User: The target is a DUF6922 domain-containing protein from Candidatus Shapirobacteria, possibly just one domain of it: MGLPKFFQSCFPSYDLTRLNIKKDKNLIVTQILNFGTEKEIEWLGKNYSQEEIEEVVRFPISGMWMKSVLLYWLNIFGIKISQNNLGKAIINLNSI

The starting antibody Fv is: VH: QVQLQQSGPELEKPGASVKISCKASGYTFFFYAANWVKQSHGKSLEWIGLIFRYKGYTSYNQKFRGKATLTVDKSSSTAYMDLLSLTSEDSAVYFCARPQNPSTSLAYWGSGTPVTVSS VL: DIELTQSPAIMSASPGEKVTMTCSASSSVDDIHWYQQKSGTSPKRWIYDTSNLASGVPGRFSGSGSGNSYSLTISSVEAEDDATYYCQQGSNFKYTFGSGTKVEIK

Structure prediction before any mutation:
Amino acid sequence: MGLPKFFQSCFPSYDLTRLNIKKDKNLIVTQILNFGTEKEIEWLGKNYSQEEIEEVVRFPISGMWMKSVLLYWLNIFGIKISQNNLGKAIINLNSI
Amino acid sequence: QVQLQQSGPELEKPGASVKISCKASGYTFFFYAANWVKQSHGKSLEWIGLIFRYKGYTSYNQKFRGKATLTVDKSSSTAYMDLLSLTSEDSAVYFCARPQNPSTSLAYWGSGTPVTVSS
Amino acid sequence: DIELTQSPAIMSASPGEKVTMTCSASSSVDDIHWYQQKSGTSPKRWIYDTSNLASGVPGRFSGSGSGNSYSLTISSVEAEDDATYYCQQGSNFKYTFGSGTKVEIK
């Protein structure tokens, strides 16, 4: 199952037609929460449960999060994570 | 199209309480906070607080703790604000507002609910 | 709490003039947002994330700044710009509005 074409800006290095809503959940949720507009975020809520979305924020993919965005969603969901796990999740531009 | 419909004008006596509402339409994913803002006649904007529809998380301006209580009804997509122990200083227009994206800017505003507390 | 100080409180301008207003924060913030409010109406988001114009906002408006110091500039004012402009920040979900700059167009 591919994502609609209007998501391409959320996935600059990906072929949307090859992303699978079930298998690629953690990536899809992560990228939409980081880069999505209201349209993409509404799509997210229609396609995943709140528990699924919360879990992605609770266990953030290493190196994939903008700091301000992750802090925003952690606060919205009332989730606390360690400073170590927060640091691992943040995009590290110095190691390109 | 996102719209925020606020309840109509309120006229109350000192010491009373009032509950005003802000109903969202245009289908909004429940990740967006409902914000409340006070504006007394001829005065600047004062942020009262926010509430997240999803889990009811709240944040308040300290000035309004004990004065304002924010709640939500998920089934009707309605945010509420209770103002307690009204005085003439509570006379104002009260706006609800929400962001467009997960940001701190307030993209959408209601038309305001006038509250008048007569002496 | 972070306080926002807007300056000037009131300014007058003739059509075609360049005007600049400032918003100073008591502590560093990531971004400042700006709202236009005309008498008797709700505020409208005007500039968000410091420099992005909201939909429908004329190109004569711009925003800039970082840290504690932010500004809104109108390159060539028009009569319709007669309004009050408020800045706002939202660090740690504790929002603050500035006291406003009233722009009066002659």
């Amino acid at each position: 199952m591919g994502l609609p074409k209007f998501f391409q800006s959320c996935f600059p290095s990906y072929d949307l037609t090859r992303l699978n809503i079930k298998k690629d959940k953690n990536l899809i949720v992560t990228q939409i929460l980081n880069f999505g507009t209201e349209k993409e975020i509404e799509w997210l809520g229609k396609n995943y449960s709140q528990e699924e979305i919360e879990e992605v924020v609770r266990f953030p993919i290493s190196g994939m999060w903008m700091k301000s965005v992750l802090l925003y969603w952690l606060n919205i969901f009332g989730i606390k994570i360690s400073q170590n796990n927060l640091g691992k999740a943040i995009i590290n531009l110095n190691s390109i | 199209q996102v719209q925020l419909q606020q309840s109509g004008p309120e006229l109350e006596k000192p010491g009373a309480s009032v509950k005003i509402s802000c109903k969202a339409s245009g289908y909004t994913f429940f990740f967006y906070a409902a914000n409340w803002v006070k504006q007394s006649h001829g005065k600047s904007l004062e942020w009262i607080g926010l509430i997240f529809r999803y889990k009811g998380y709240t944040s308040y301006n300290q000035k309004f703790r004990g004065k304002a209580t924010l709640t939500v009804d998920k089934s009707s997509s309605t945010a509420y604000m209770d103002l307690l122990s009204l005085t003439s200083e509570d006379s104002a227009v009260y706006f609800c507002a929400r962001p467009q994206n997960p940001s701190t800017s307030l993209a959408y505003w209601g038309s305001g609910t006038p509250v008048t507390v007569s002496s | 709490d972070i306080e926002l100080t807007q300056s000037p409180a009131i300014m007058s301008a003739s059509p075609g003039e360049k005007v600049t207003m400032t918003c100073s924060a008591s502590s560093s913030v990531d971004d400042i947002h700006w709202y236009q409010q005309k008498s008797g109406t709700s505020p409208k988001r005007w500039i968000y994330d410091t420099s992005n114009l909201a939909s429908g906002v004329p190109g004569r408006f711009s925003g800039s700044g970082s840290g504690n110091s932010y500004s809104l500039t109108i390159s060539s004012v028009e009569a319709e710009d007669d309004a009050t402009y408020y800045c706002q920040q939202g660090s740690n979900f504790k929002y603050t509005f500035g006291s406003g700059t009233k722009v009066e167009i002659k």

Where is the site?

Expert: It is a mostly helical surface drawn from target Leu33 to Arg58 and Val69 to Gly78. All structures and binding effects here are computed, not measured. Numbering is sequential along each chain, and antibody residues are labelled heavy or light. Each design is compared with the template, the best sequence so far.

User: What does heavy proline 102 to leucine do in CDR-H3?

Expert: The starting antibody has no reliable placement, so the proline's partners are unknown. The substitution is disfavored by the calculation. Placement stays uncertain, leaving no contacts to explain why.

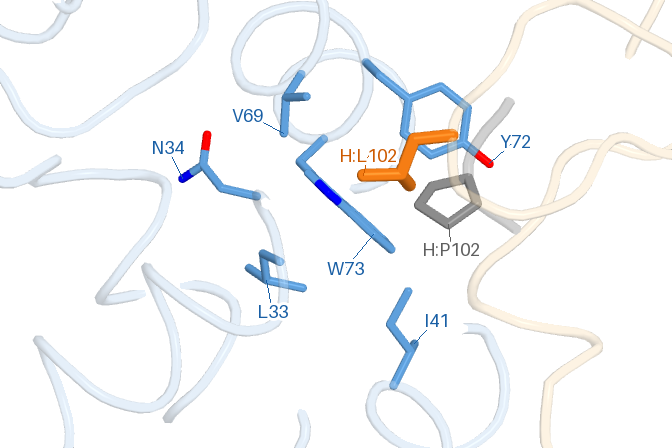
Heavy proline 102 (gray) to leucine (orange), with target residues in blue, including Val69, Tyr72 and Trp73. Here and below, any dashes link polar atoms that lie close in one sampled model; only those that persist from model to model count as bonds in the text.

User: And heavy phenylalanine 29 to valine, in CDR-H1?

Expert: This residue's partners are also unknown. The change is predicted to impair binding, and the model again settles on no dependable arrangement.

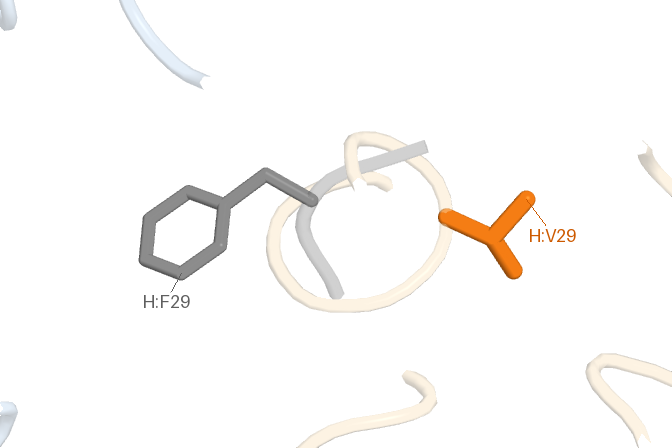
Heavy phenylalanine 29 to valine, with the old binder laid onto the new pose and no target residue close enough to draw.

User: What about heavy tyrosine 54 to serine, in CDR-H2?

Expert: The tyrosine has no assignable contacts. Serine is favored by the calculation, and this design becomes the template. The antibody now has a defined position, with the serine hydrogen-bonding to target Gln50 and Glu54 and resting against Phe77. A small hydroxyl side chain probably fits where the ring could not.

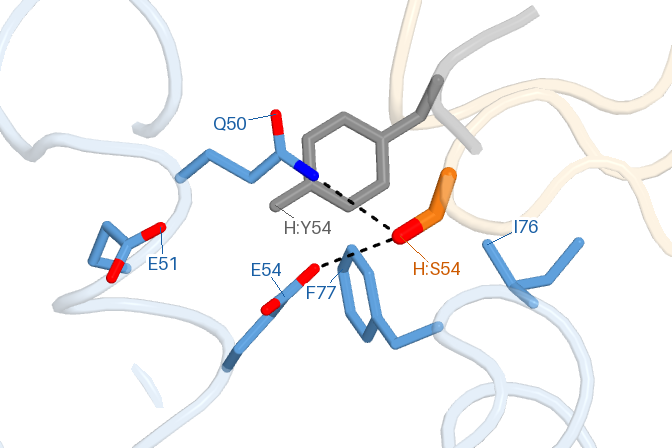
Heavy tyrosine 54 to serine, with target Gln50, Glu54 and Phe77.

User: Suppose we combine heavy proline 102 to methionine with light phenylalanine 93 to valine?

Expert: The proline touches target Tyr72, and the phenylalanine touches Tyr72 and Asn75. The pair is predicted to impair binding. Methionine extends to target Val69 and Trp73, but valine only grazes Asn75, and heavy Asn101 trades Tyr72 and Trp73 for Glu38. Those losses may outweigh the gains, though neither substitution can be blamed alone.

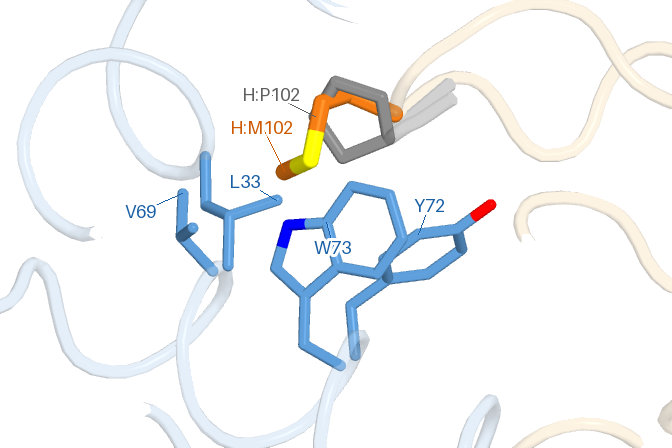
Heavy proline 102 to methionine, with target Leu33, Val69, Tyr72 and Trp73.

User: How about heavy asparagine 101 to proline with heavy proline 102 to leucine?

Expert: The asparagine hydrogen-bonds to target Tyr72 and lies against it and Trp73, while the proline touches Tyr72. The calculation strongly favors this design, making it the template. The new proline meets target Glu38 and Ile41. Leucine nestles against Val69, Tyr72 and Trp73, and its backbone hydrogen-bonds to Tyr72. Shifting the proline may shape the loop so that leucine reaches this hydrophobic patch. The gain belongs to the pair, since leucine alone was disfavored in the starting antibody.

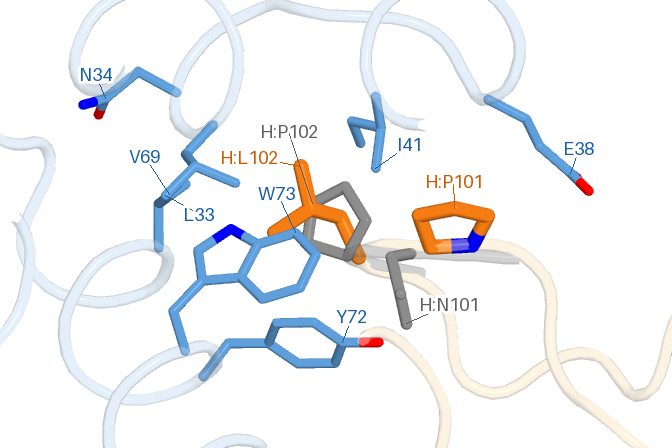
Heavy asparagine 101 to proline and proline 102 to leucine, with target Glu38, Ile41, Val69, Tyr72 and Trp73.

User: What happens with heavy phenylalanine 31 to asparagine?

Expert: The ring sits among target Ile41, Gly45, Ile53, Trp73 and Phe77. Replacing it is predicted to impair binding greatly, and the antibody loses its reliable placement. A small polar amide presumably cannot fill this nonpolar hollow.

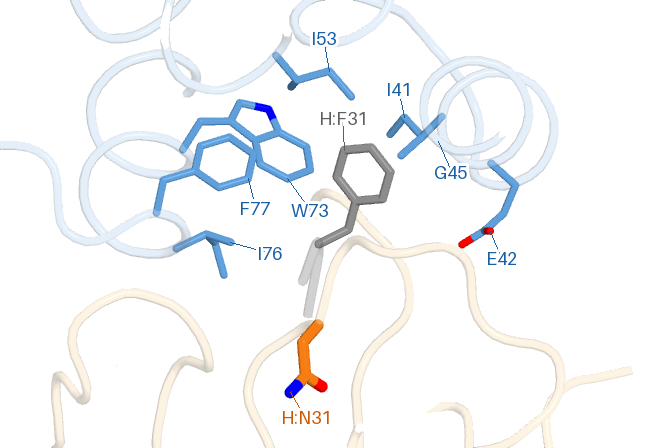
Heavy phenylalanine 31 to asparagine, with the variant laid onto the earlier pose beside target Ile41, Ile53, Trp73 and Phe77.

User: And heavy proline 101 to lysine?

Expert: Proline rests on target Glu38 and Ile41. Lysine is disfavored by the calculation. It touches target Thr37 and Glu38 and hydrogen-bonds to the Gly36 backbone, while its own backbone bonds to Glu38. However, it leaves Ile41 and forms no salt bridge. Proline's rigidity and nonpolar contact seem to be worth more.

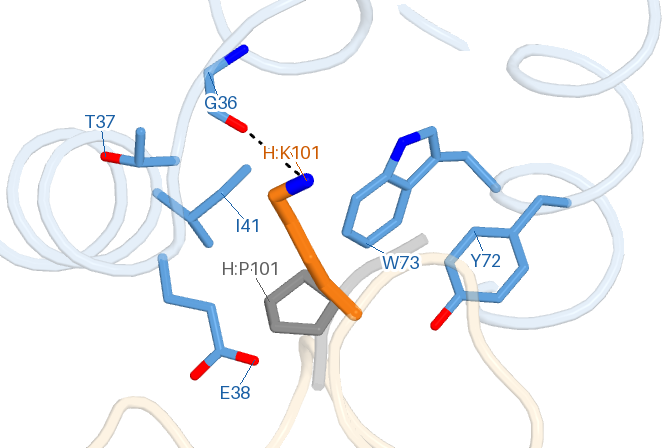
Heavy proline 101 to lysine, with target Gly36, Thr37, Glu38 and Ile41.

User: What of heavy leucine 102 to alanine plus heavy serine 103 to valine?

Expert: Leucine contacts target Val69, Tyr72 and Trp73, and serine brushes Tyr72. This design is strongly disfavored by the calculation. Alanine keeps the same neighbors but loses the backbone hydrogen bond, and valine finds no lasting partner. Heavy Phe30 also leaves target Ile53. An underfilled patch is plausible, but valine may contribute too.

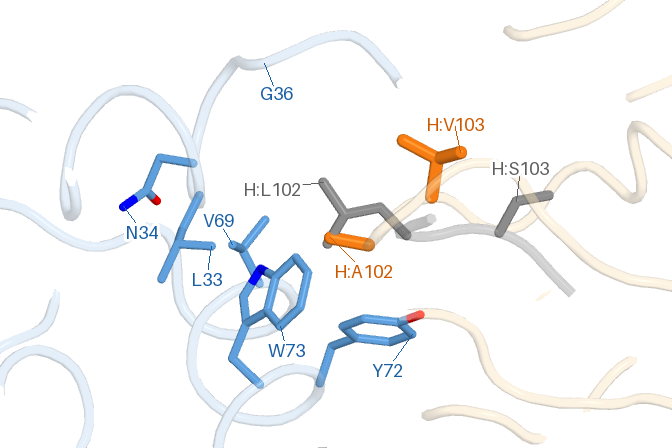
Heavy leucine 102 to alanine and serine 103 to valine, with target Val69, Tyr72 and Trp73.

User: How does light phenylalanine 93 to tyrosine fare?

Expert: This CDR-L3 ring lies against target Tyr72 and Asn75. Adding the hydroxyl is predicted to impair binding. Tyrosine hydrogen-bonds to Asn75 but loses Tyr72, suggesting that the aromatic contact is more useful than an extra polar bond.

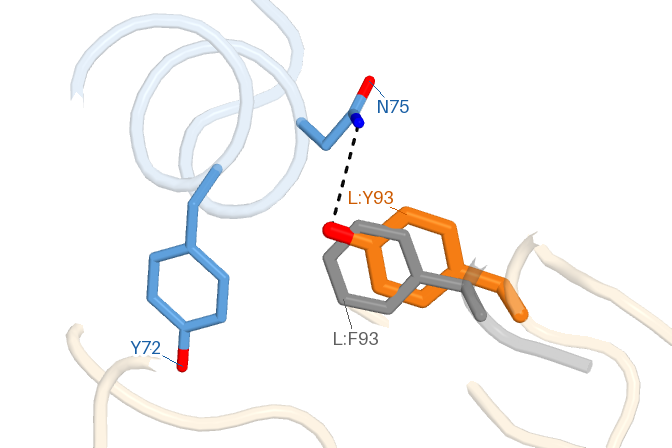
Light phenylalanine 93 to tyrosine, with target Tyr72 and Asn75.

User: And heavy lysine 55 to arginine with heavy leucine 102 to phenylalanine?

Expert: Lysine touches target Gly78, and leucine occupies the Val69, Tyr72 and Trp73 patch. Together the substitutions are predicted to impair binding severely. Arginine forms a salt bridge with target Glu54 but approaches the like-charged Arg58. Phenylalanine reaches target Ser68 and loses Trp73. Charge repulsion, an ill-fitting ring or both could be responsible.

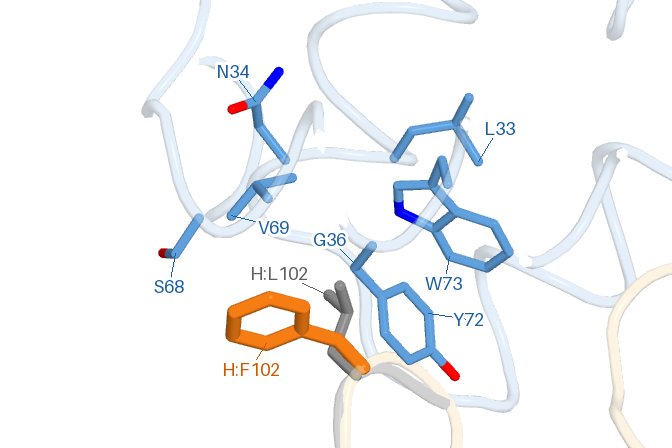
Heavy leucine 102 to phenylalanine, with target Ser68, Val69, Tyr72 and Trp73.

User: What does heavy arginine 53 to threonine do?

Expert: The arginine makes no persistent target contact. Threonine is predicted to improve binding and is carried into the template. It has no steady partner either, but heavy Lys55 gains a hydrogen bond to the backbone of target Phe77, while heavy Tyr32 loses one to Glu42. The effect may be indirect, through loop shape, as the contacts do not clearly explain it.

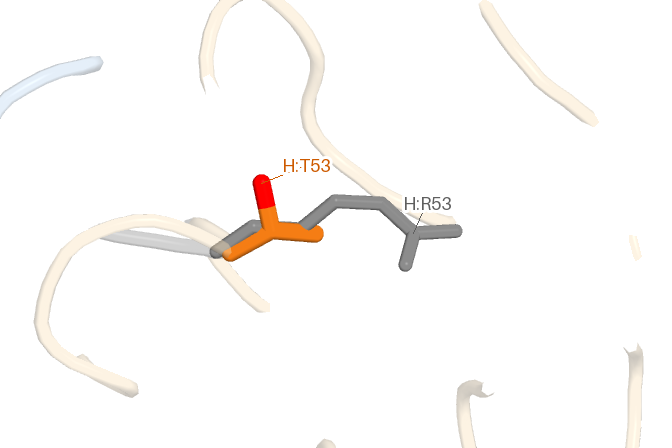
Heavy arginine 53 to threonine, with no target residue close enough to draw.

User: What about heavy phenylalanine 31 to alanine with heavy phenylalanine 52 to isoleucine?

Expert: The first ring fills the hollow by target Ile41, Trp73 and Phe77, and the second covers Asn75 and Ile76. The calculation disfavors the combination. Alanine only skims the hollow, isoleucine keeps just Ile76, and heavy Ser54 swaps its bonds to target Gln50 and Glu54 for one to the Ile76 backbone. Reduced nonpolar contact is a likely cost, though it cannot be divided between the substitutions.

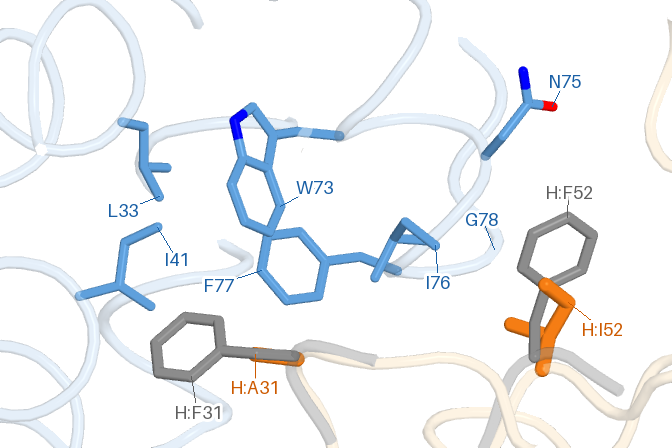
Heavy phenylalanine 31 to alanine and phenylalanine 52 to isoleucine, with target Ile41, Trp73, Asn75, Ile76 and Phe77.

User: And heavy tyrosine 32 to phenylalanine with heavy phenylalanine 52 to valine?

Expert: Tyrosine lightly contacts target Glu38 and Ile76, while phenylalanine covers Asn75 and Ile76. This pair is predicted to impair binding. The new ring keeps the same faint contacts, but valine loses Asn75, and heavy Ser54 again abandons target Gln50 and Glu54 for backbone partners. Both designs that shrink heavy position 52 show this shift, so its ring may help position CDR-H2, although neither isolates that effect.

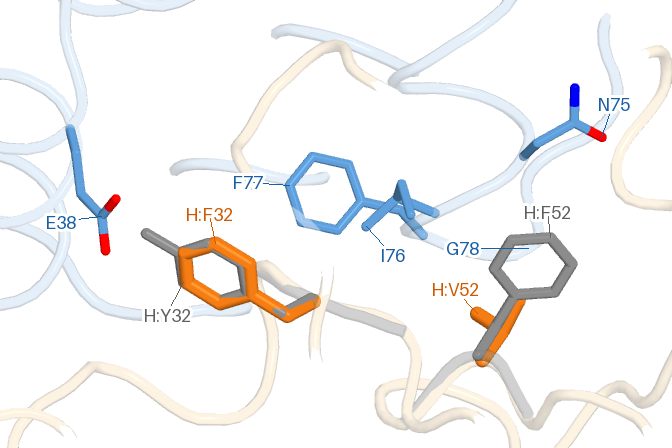
Heavy tyrosine 32 to phenylalanine and phenylalanine 52 to valine, with target Glu38, Asn75 and Ile76.

User: How does heavy tyrosine 27 to phenylalanine compare?

Expert: The tyrosine just brushes target Glu42. Predicted binding is essentially unchanged, and the template stays. Phenylalanine makes the same marginal contact, so the hydroxyl appears dispensable.

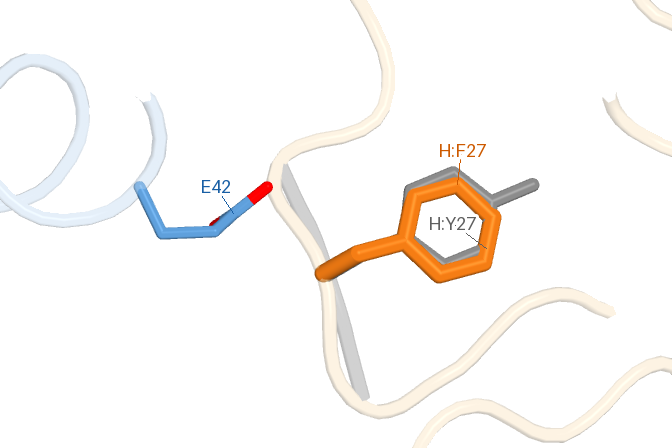
Heavy tyrosine 27 to phenylalanine, with target Glu42.

User: And heavy tyrosine 57 to arginine?

Expert: The ring rests on target Gly78. The calculation is neutral on this substitution, so it is not carried forward. Arginine instead hydrogen-bonds to target Asn75, apparently an even trade.

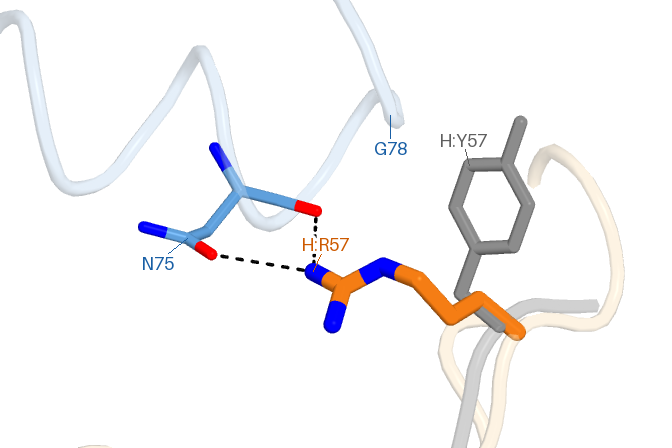
Heavy tyrosine 57 to arginine, with target Asn75 and Gly78.

User: What about heavy tyrosine 32 to aspartate?

Expert: The tyrosine grazes target Glu38 and Ile76. Aspartate is strongly disfavored by the calculation. It retains only a faint touch on Ile76, although heavy Tyr108 gains a hydrogen bond to Glu38. A negative charge near target Glu38 and Glu42 is probably unwelcome, and the missing ring may also have supported the neighboring loops.

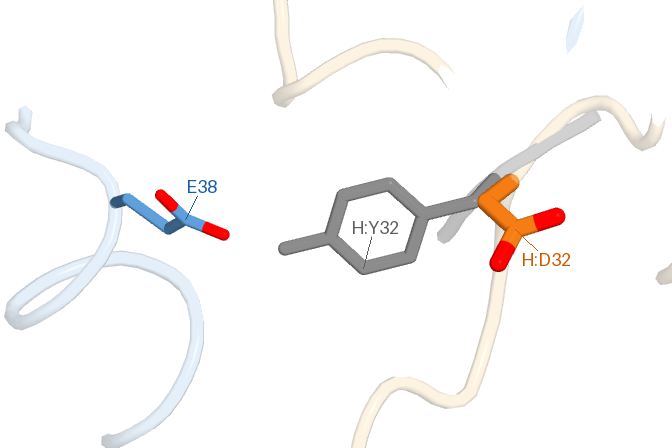
Heavy tyrosine 32 to aspartate, with target Glu38.

User: Which design is best overall?

Expert: It carries heavy arginine 53 to threonine, tyrosine 54 to serine, asparagine 101 to proline and proline 102 to leucine. It is predicted to bind far better than the start, with a confidently modelled interface.

Its sequence is: VH: QVQLQQSGPELEKPGASVKISCKASGYTFFFYAANWVKQSHGKSLEWIGLIFTSKGYTSYNQKFRGKATLTVDKSSSTAYMDLLSLTSEDSAVYFCARPQPLSTSLAYWGSGTPVTVSS VL: DIELTQSPAIMSASPGEKVTMTCSASSSVDDIHWYQQKSGTSPKRWIYDTSNLASGVPGRFSGSGSGNSYSLTISSVEAEDDATYYCQQGSNFKYTFGSGTKVEIK

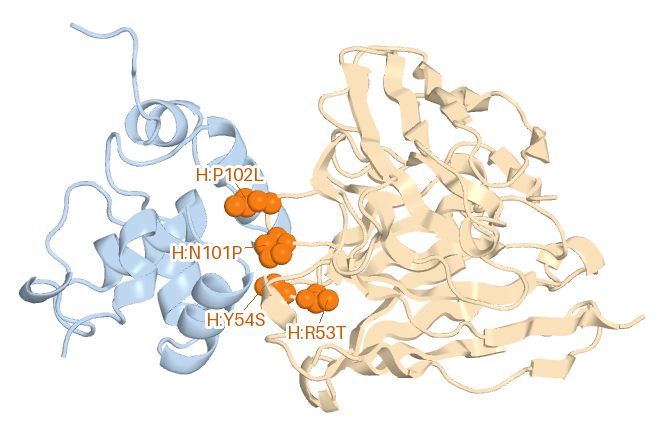
The final complex, with the target pale blue, the binder pale orange and side chains that differ from the start as orange spheres.

User: So what does this target want from a binder?

Expert: The predictions favor nonpolar side chains on its hydrophobic patches. Heavy Phe31 fills the hollow around target Ile41, Ile53, Trp73 and Phe77, with heavy Phe30 alongside. Heavy Pro101 paired with Leu102 covers target Ile41, Val69, Tyr72 and Trp73. The rings of heavy Phe52 and light Phe93 cover target Ile76, Asn75 and Tyr72 between them.

Polar residues surround this core. Small heavy Ser54 bonds to target Gln50 and Glu54, heavy Thr28 bonds to Glu42, and heavy Lys55 and Arg98 form salt bridges with Glu54 and Glu38, respectively. Threonine is preferred to arginine at heavy 53, while heavy 27 and 57 tolerate the replacements tried.

The predictions argue against a small polar residue at heavy 31, an acid at heavy 32, tyrosine at heavy 54, and giving up nonpolar contact for hydrogen bonds at heavy 101 or light 93. More tentatively, because the evidence comes from paired substitutions, they discourage shrinking heavy 52 or replacing heavy Leu102 with a much smaller or bulkier side chain.